# Fitting a minibinder to the surface of YlyA

The site considered here on YlyA, an uncharacterized protein from Bacillus subtilis, poses a problem of mixed chemistry. Its helices and loops set aromatic rings and aliphatic side chains among glutamates, lysines and other polar groups. A binder has to cover nonpolar surface without stripping water from charges that it cannot pair.

Target sequence: MNDQLTAIYTELLLMKEELQSRLFEYSCFQVSTSPQAAINQKQKATLIYHIKEELQDVLLALSKIENGTFGYCEETGAPIPLAKLAVLPTARTANDFLYSVQFEKKTLPIWKSTDIEYGQALYE

Starting minibinder, 85 residues: MPPVYETFNIGGEDIEAYYYVKDNILHVYVKEDGEWKHYRLLVNYDTLTIYPLEDLPEDINELMMVIPRKVRYRLERDIFLALQQ

Folding the sequences together gives this model.
């Protein structure tokens, strides 16, 4: 494993530890019995959802390094430069380095289920 | 969230940035060729998502993957701490 790949692997391990710690802490947290309990449960669920999504991406990236498949675009098979992967180690395709694609991937499923239905039913 | 000054190493180049959240807007200032360029992103507190208010230049795409993620993690932590009280 070369030096740059080792640095990426080490960073991914640190990300994994932090995300697992936050997931445990937030999952064990009890929402108060205040009048806003339903809103607080939605906020807790949102926090947990984002952590789980990123943890899955980190675990996949670690698995790819361990089995020798890291550094290739999942859509085209073309190599992705390690310099780019050092910035975003969880990228799976060359298009993942586009902000708009990352925004759509991380946001739209939640919006479709709760916020979009109410004002934007054009794509159902 | 209080202002943050941070230097990022992107592709071997150190890039200075200064960012903060005010009134549902994430303000990001990036130092490019000795000048501070200003970018704005909308923060949706209901979904904890951050997205640009304007098209972003290609040369800051990597930075705009990192800064919104760091801000979202901080906002999540702040919300978590507030819910404990």

Nothing here is measured in a lab: every structure and every effect is a computed prediction.

Each candidate is made from the best design so far, called the reference, and compared with it. Residues belong to the binder unless marked as the target's. The first reference is the starting design, which has no reliable placement on YlyA, so its contacts are unknown.

## 1. Y51K

Y51, on strand 5, has no assignable partner, and the mutation trades its aromatic ring for a flexible, positively charged chain. The change is predicted to be neutral, so the reference stays. K51 only grazes target Y99 and E104, probably too lightly to anchor the binder.

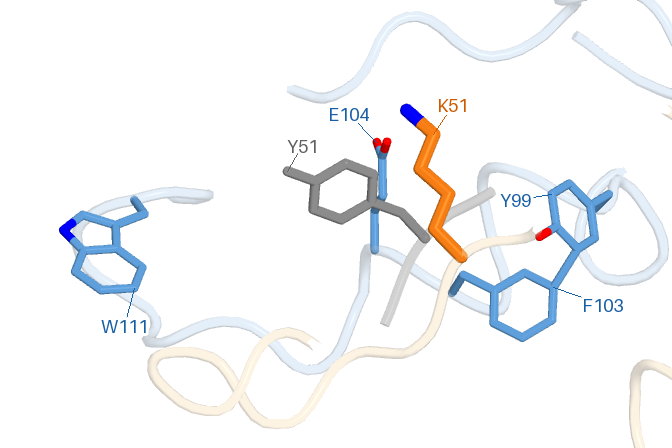
Y51K near target Y99, F103, E104 and W111, with the old side chain gray, the new one orange and target residues blue. The close-ups each come from a single predicted structure, whose polar contacts are dashed; a bond that most other predictions lack is treated as absent in the text.

## 2. T47D

Loop residue T47, whose contacts are unknown, becomes a negatively charged aspartate. This is expected to hurt, and threonine stays. The candidate has no dependable binding geometry, so contacts cannot explain the loss.

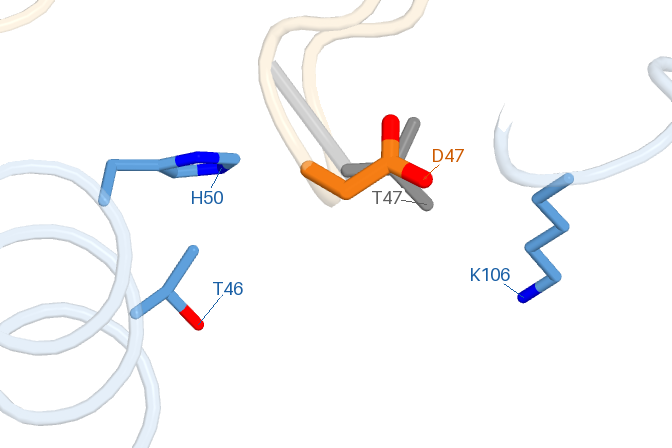
T47D with target T46, H50 and K106, the old binder overlaid on the new pose.

## 3. N44Y + T47I + E76I

Three polar residues without known partners become more hydrophobic: N44 on strand 4, T47 in the loop and E76 on helix 1. The predicted effect is negative, and the set is dropped. The added nonpolar surface leaves the placement unresolved, and no single mutation can be blamed.

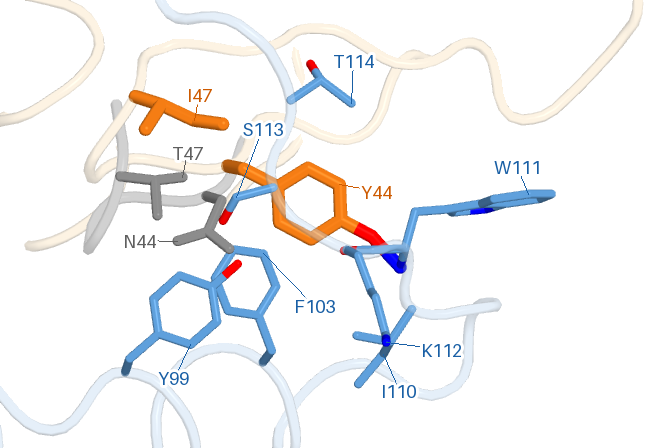
T47I and N44Y with target Y99, F103, I110 and W111, the old binder overlaid on the new pose.

## 4. T47V + Y51E + E62D

Valine replaces the hydroxyl of loop T47 with a methyl, strand residue Y51 turns acidic, and E62 on helix 1 shortens by one carbon. None has established contacts. Together the mutations are predicted to be neutral and are not kept. Where the binder sits remains uncertain.

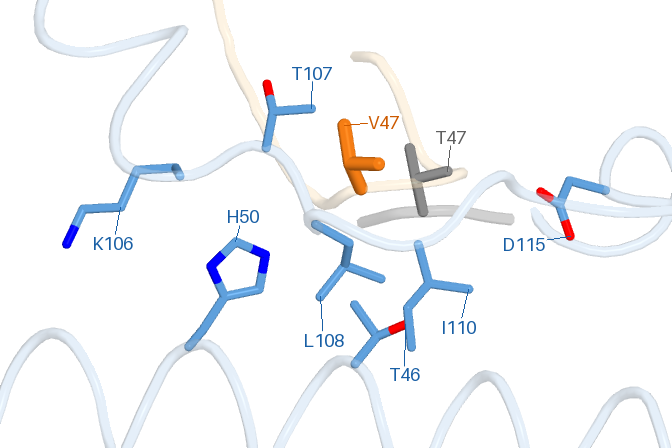
T47V with target T46, H50, K106 and T107.

## 5. L56V + R72Y + E76T

Loop residue L56 shrinks, while R72 and E76 on helix 1 lose their charges; the partners of all three are unknown. The combination is expected to reduce affinity and is discarded. No trustworthy interface emerges to show why.

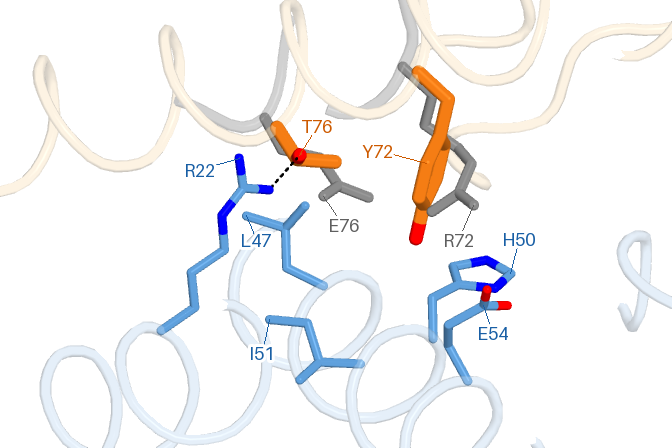
E76T and R72Y with target R22, L47, H50, I51 and E54.

## 6. T47N + R69W + F80W

Tryptophans replace R69 and F80 on helix 1, and loop T47 becomes asparagine, again at positions with no defined contacts. This candidate is predicted to be deleterious, so the reference holds. Large rings can bury much surface, but they need a matching space, and no reliable fit appears here.

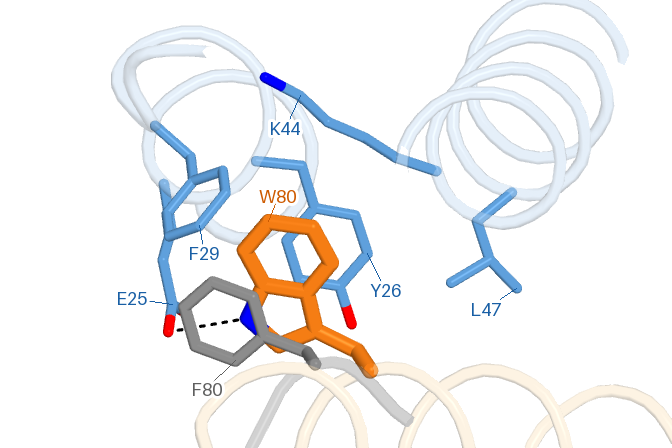
F80W with target E25, Y26, F29, K44 and L47.

## 7. L41F + T47I + I50L

L41 on strand 4 becomes aromatic, loop T47 becomes nonpolar, and I50 on strand 5 changes its branching. What they originally touch is unknown. No real change in affinity is expected, and the mutations are set aside. The binder still lacks a settled position.

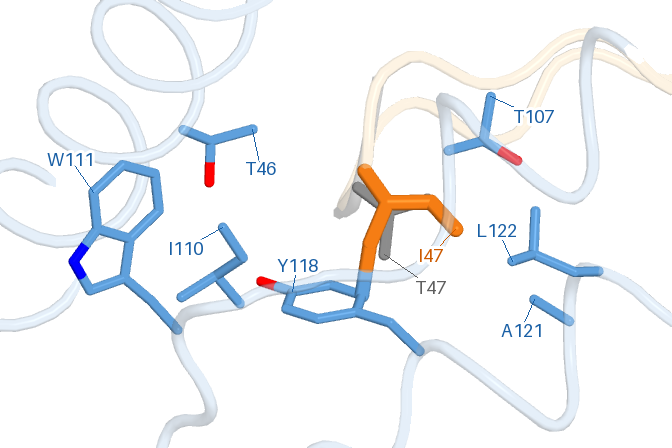
T47I with target T46, T107, I110 and W111.

## 8. F80N

F80 on helix 1, with no partner established, gives up its ring for a small polar amide. The predicted effect is negative, and phenylalanine is retained. Lost hydrophobic surface is a plausible cause, although neither structure is certain enough to show it.

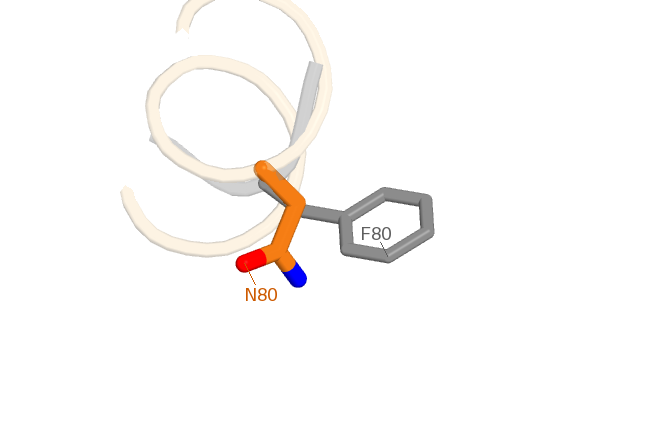
F80N, with the old binder overlaid on the new pose and no target residue near enough to draw.

## 9. T47N + M65H + E76V

Loop T47 becomes asparagine, while on helix 1 M65 becomes a more polar histidine and E76 a nonpolar valine. Their earlier contacts cannot be assigned. The trio is expected to hurt and is not carried forward. With the placement still doubtful, the cause stays open.

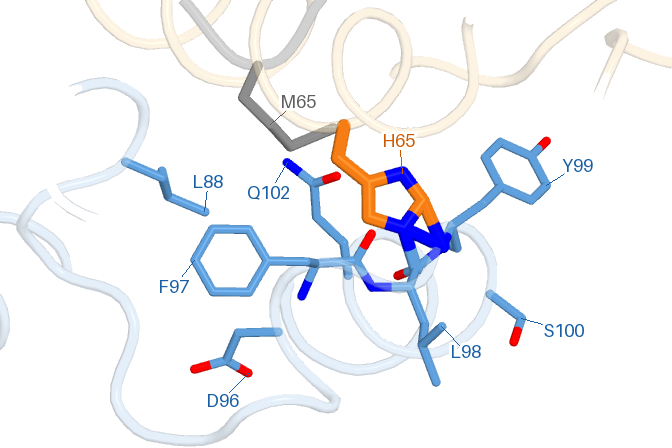
M65H with target L88, F97, L98, Y99 and Q102.

## 10. M65V

The long, flexible M65 on helix 1, whose partners are unknown, becomes a compact, branched valine. This is predicted to be beneficial, and the candidate becomes the reference.

The binder now has a credible placement, with V65 resting against target F97 and Y99. A short nonpolar side chain may let the helix approach these aromatic residues, while giving up less freedom of motion than methionine would.

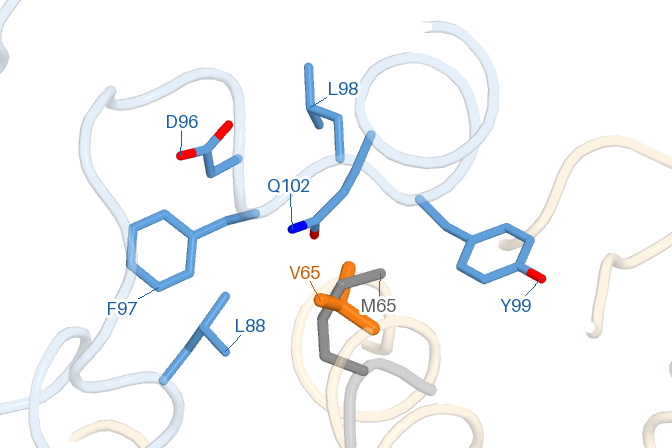
M65V with target L88, F97, L98, Y99 and Q102.

## 11. Y51S + P68L + Q84L

Y51 on strand 5, which lies against target F103, shrinks to serine. Leucines replace two helix 1 residues: P68, which skims target Y99, and Q84, which meets target F29. The predicted effect is neutral, leaving the reference unchanged.

In a shifted pose, S51 meets target T107, L68 contacts target Y99 and F103, and L84 stays on target F29. Packing appears at target L108, I110 and I116, but I10 leaves target V87 and I50 loses its backbone hydrogen bond to target Y99. Gains and losses may cancel.

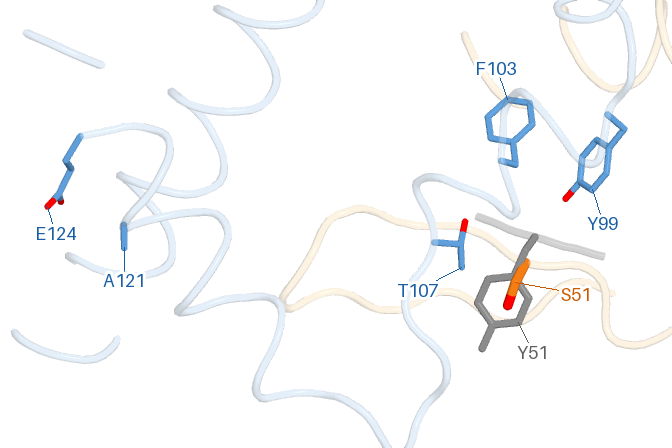
Y51S with target Y99, F103 and T107.

## 12. L83M

L83, near the end of helix 1, contacts target F29, N40 and K44. Replacing it with methionine is expected to enhance affinity, and L83M joins M65V in the reference.

M83 keeps target F29 and K44, and exchanges target N40 for Q43 and L47. Its unbranched chain probably adapts better to this surface and reaches the nonpolar leucine. Compare position 65, where the predictions favor removing methionine: a side chain's value depends on its surroundings.

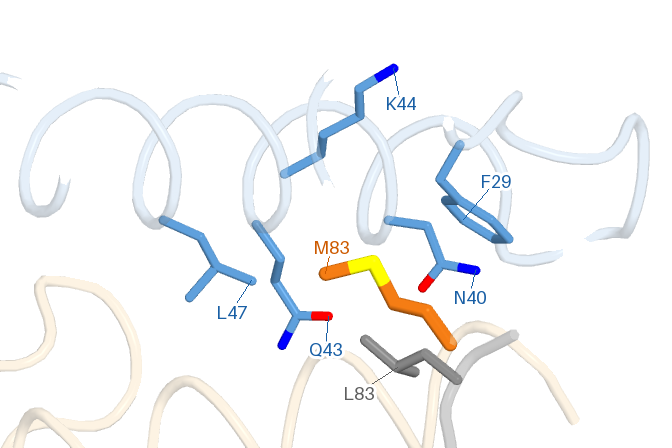
L83M with target F29, N40, Q43, K44 and L47.

## 13. R77Y

R77 on helix 1 lies along target R22 and forms a salt bridge with target E25. Tyrosine in its place is predicted to be deleterious, so arginine stays.

Y77 touches both residues and hydrogen-bonds to target E25, but cannot pair its charge. The binder also shifts, gaining contacts at target A121 while losing the salt bridge from R69 to target E54 and the backbone hydrogen bond from T47 to target H50. The new contacts apparently do not repay these losses.

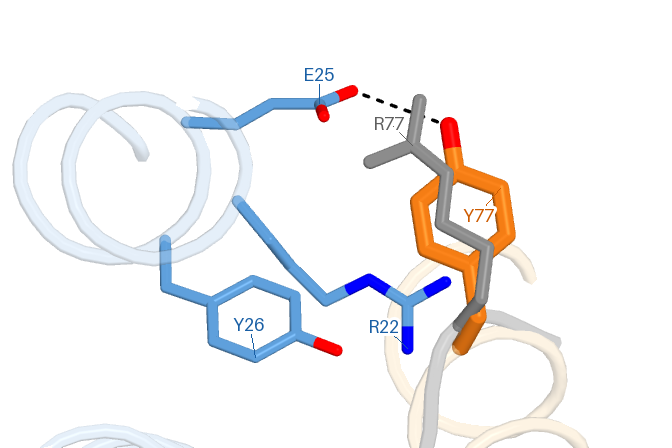
R77Y with target R22, E25 and Y26.

## 14. P68T

P68 on helix 1, which in this reference just brushes target F103, becomes threonine. The mutation is expected to hurt and is dropped.

T68 rests on target Y99 and T49 gains contacts, but N61 leaves target L98, and E62 loses packing against target K84 and F97. Threonine may disturb how this stretch of helix sits. Proline is not necessarily essential, since leucine appears here in the neutral combination of candidate 11.

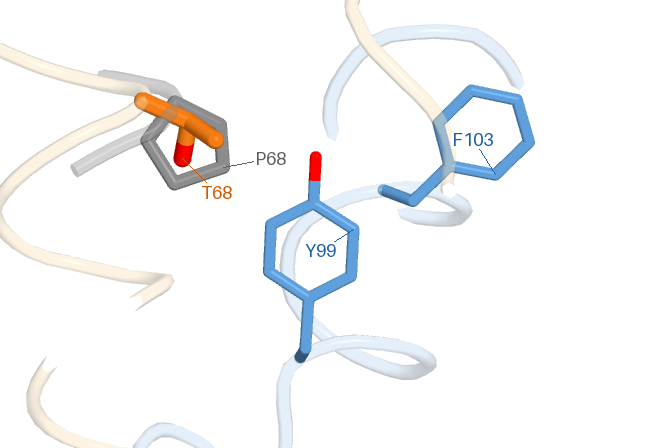
P68T with target Y99 and F103.

## 15. I79L

I79 on helix 1 makes glancing contact with target Q43 and L47, and leucine offers the same volume with different branching. The predicted effect is negative; isoleucine remains.

L79 settles against target Q43 alone. Farther away, E62 gains target V87 but loses target F97 and its salt bridge to target K84. That distant loss may be the cost, a reason to inspect the whole interface after even a conservative mutation.

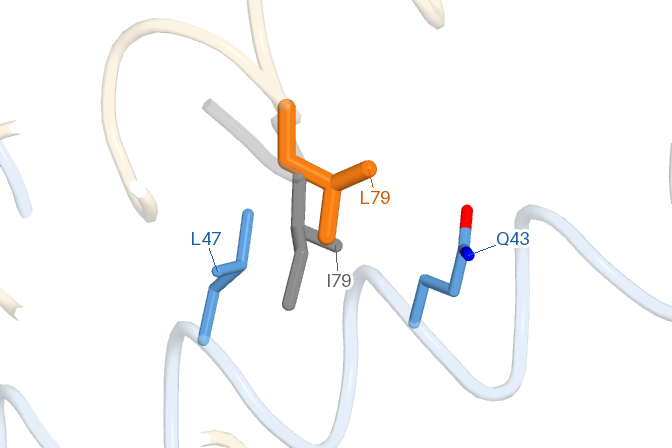
I79L with target Q43 and L47.

## 16. N9V

N9 on strand 1, at the fringe of target A83 and V87, becomes a nonpolar valine. Predicted affinity is about the same, and the reference stands. V9 only skims target V87, so it probably buries little. Elsewhere, strand 5 gains contacts while R69 and Y73 on helix 1 lose some.

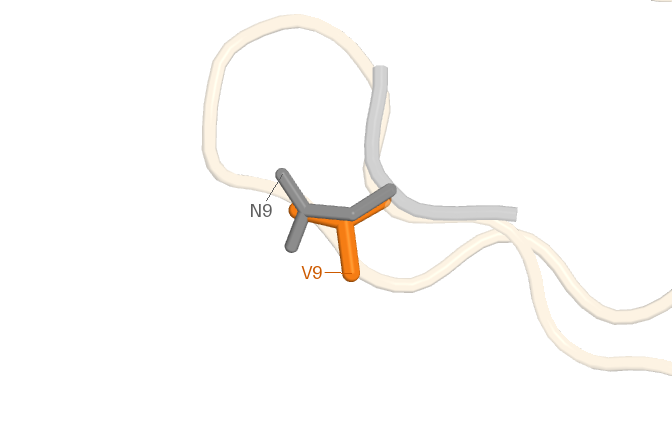
N9V, with no target residue near enough to draw.

## 17. N61Q + V65I + Q84K

On helix 1, N61 contacts target L98, V65 contacts target F97, L98 and Y99, and Q84 contacts target F29. The first two grow by a carbon, and the third gains a positive charge. The set is predicted to be neutral and is not adopted.

Q61 adds target Y99, I65 lies against target L88, F97 and Q102, and K84 adds a salt bridge to target E25. However, the binder moves, and E62 loses packing against target K84 and F97, as does R69 against target L88. These losses may offset the new charge pair.

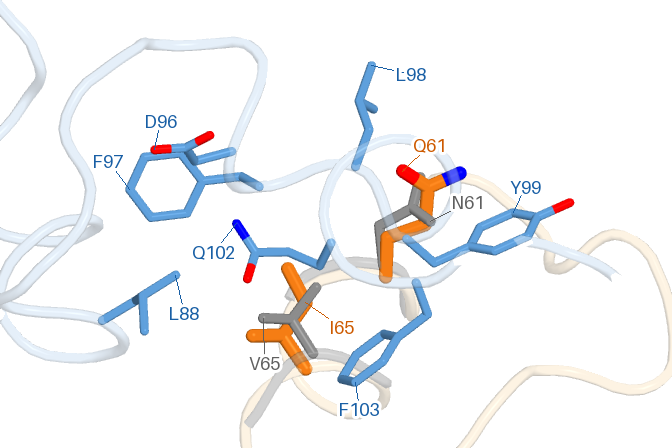
V65I and N61Q with target L88, F97, L98, Y99 and Q102.

## 18. M1P + L41F + I50F

Proline replaces the terminal M1, and phenylalanines replace L41 on strand 4 and I50 on strand 5. Neither M1 nor L41 has a consistent target contact, and I50 only brushes target F103. The predicted effect is strongly positive, and this candidate becomes the reference.

F41 now lies against target Y99, and F50 makes a backbone hydrogen bond to the same residue, while P1 has no lasting contact. N61 trades target L98 for F97 and a hydrogen bond to target K84. E62 gains target V87, although R69 loses its salt bridge to target E54.

A better fit around target Y99 is a plausible explanation, but no mutation can be credited alone. The backbone bond does not require phenylalanine, since I50 makes it in an earlier reference. L41F also appears in neutral candidate 7, so any benefit from it may depend on the surrounding sequence.

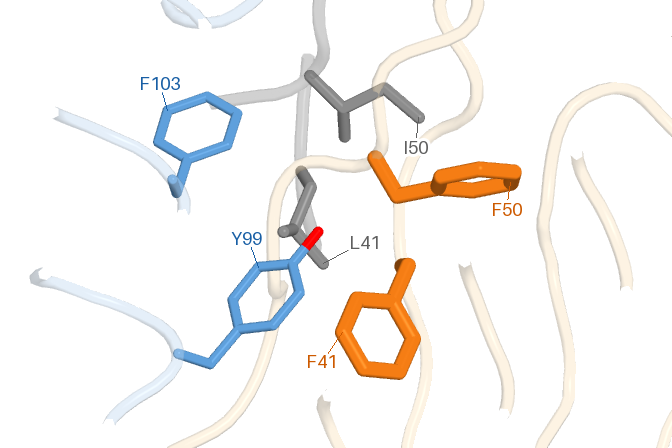
I50F and L41F with target Y99 and F103.

## What YlyA asks of a binder

The best design is candidate 18, carrying M1P + L41F + I50F + M65V + L83M. It is predicted to bind far better than the starting design, and its interface is modelled with confidence.

Final sequence: PPPVYETFNIGGEDIEAYYYVKDNILHVYVKEDGEWKHYRFLVNYDTLTFYPLEDLPEDINELMVVIPRKVRYRLERDIFLAMQQ

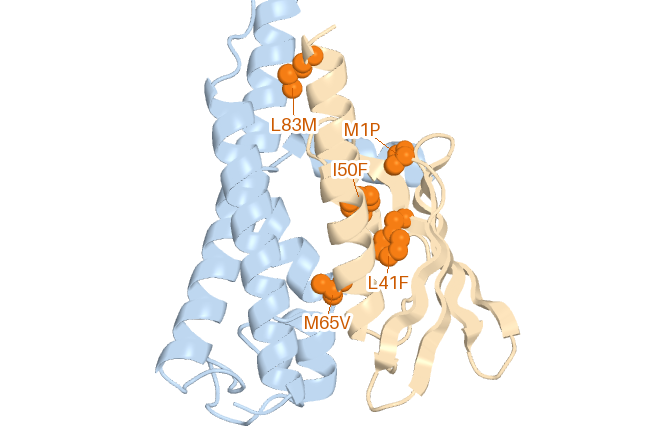
The whole final complex, with the target pale blue, the binder pale orange and the side chains that differ from the start as orange spheres.

The predictions favor a nonpolar surround for target Y99, supplied by F41, P52, L56, V65 and P68, together with the backbone hydrogen bond from F50. Position 65 is best served by a compact hydrophobic residue such as valine, which also meets target L88 and F97. Nearby, I10 and V66 cover target V87. Phenylalanines at 41 and 50 are favored as part of a combination.

At the far end of helix 1, the predictions favor an aromatic F80, a flexible M83 and an isoleucine at 79, which together cover the patch around target F29, Q43 and L47. Polar partners complete the modelled interface: N61 and an acidic E62 for target K84, R69 for target T90 and Q102, Y73 for target E18 and R22, and a positive R77 for target E25.

The predictions disfavor aspartate at 47, threonine at 68, tyrosine at 77, leucine at 79 and asparagine at 80. They favor side chains that fit the two hydrophobic patches while leaving the charge pairs with target K84 and E25 intact.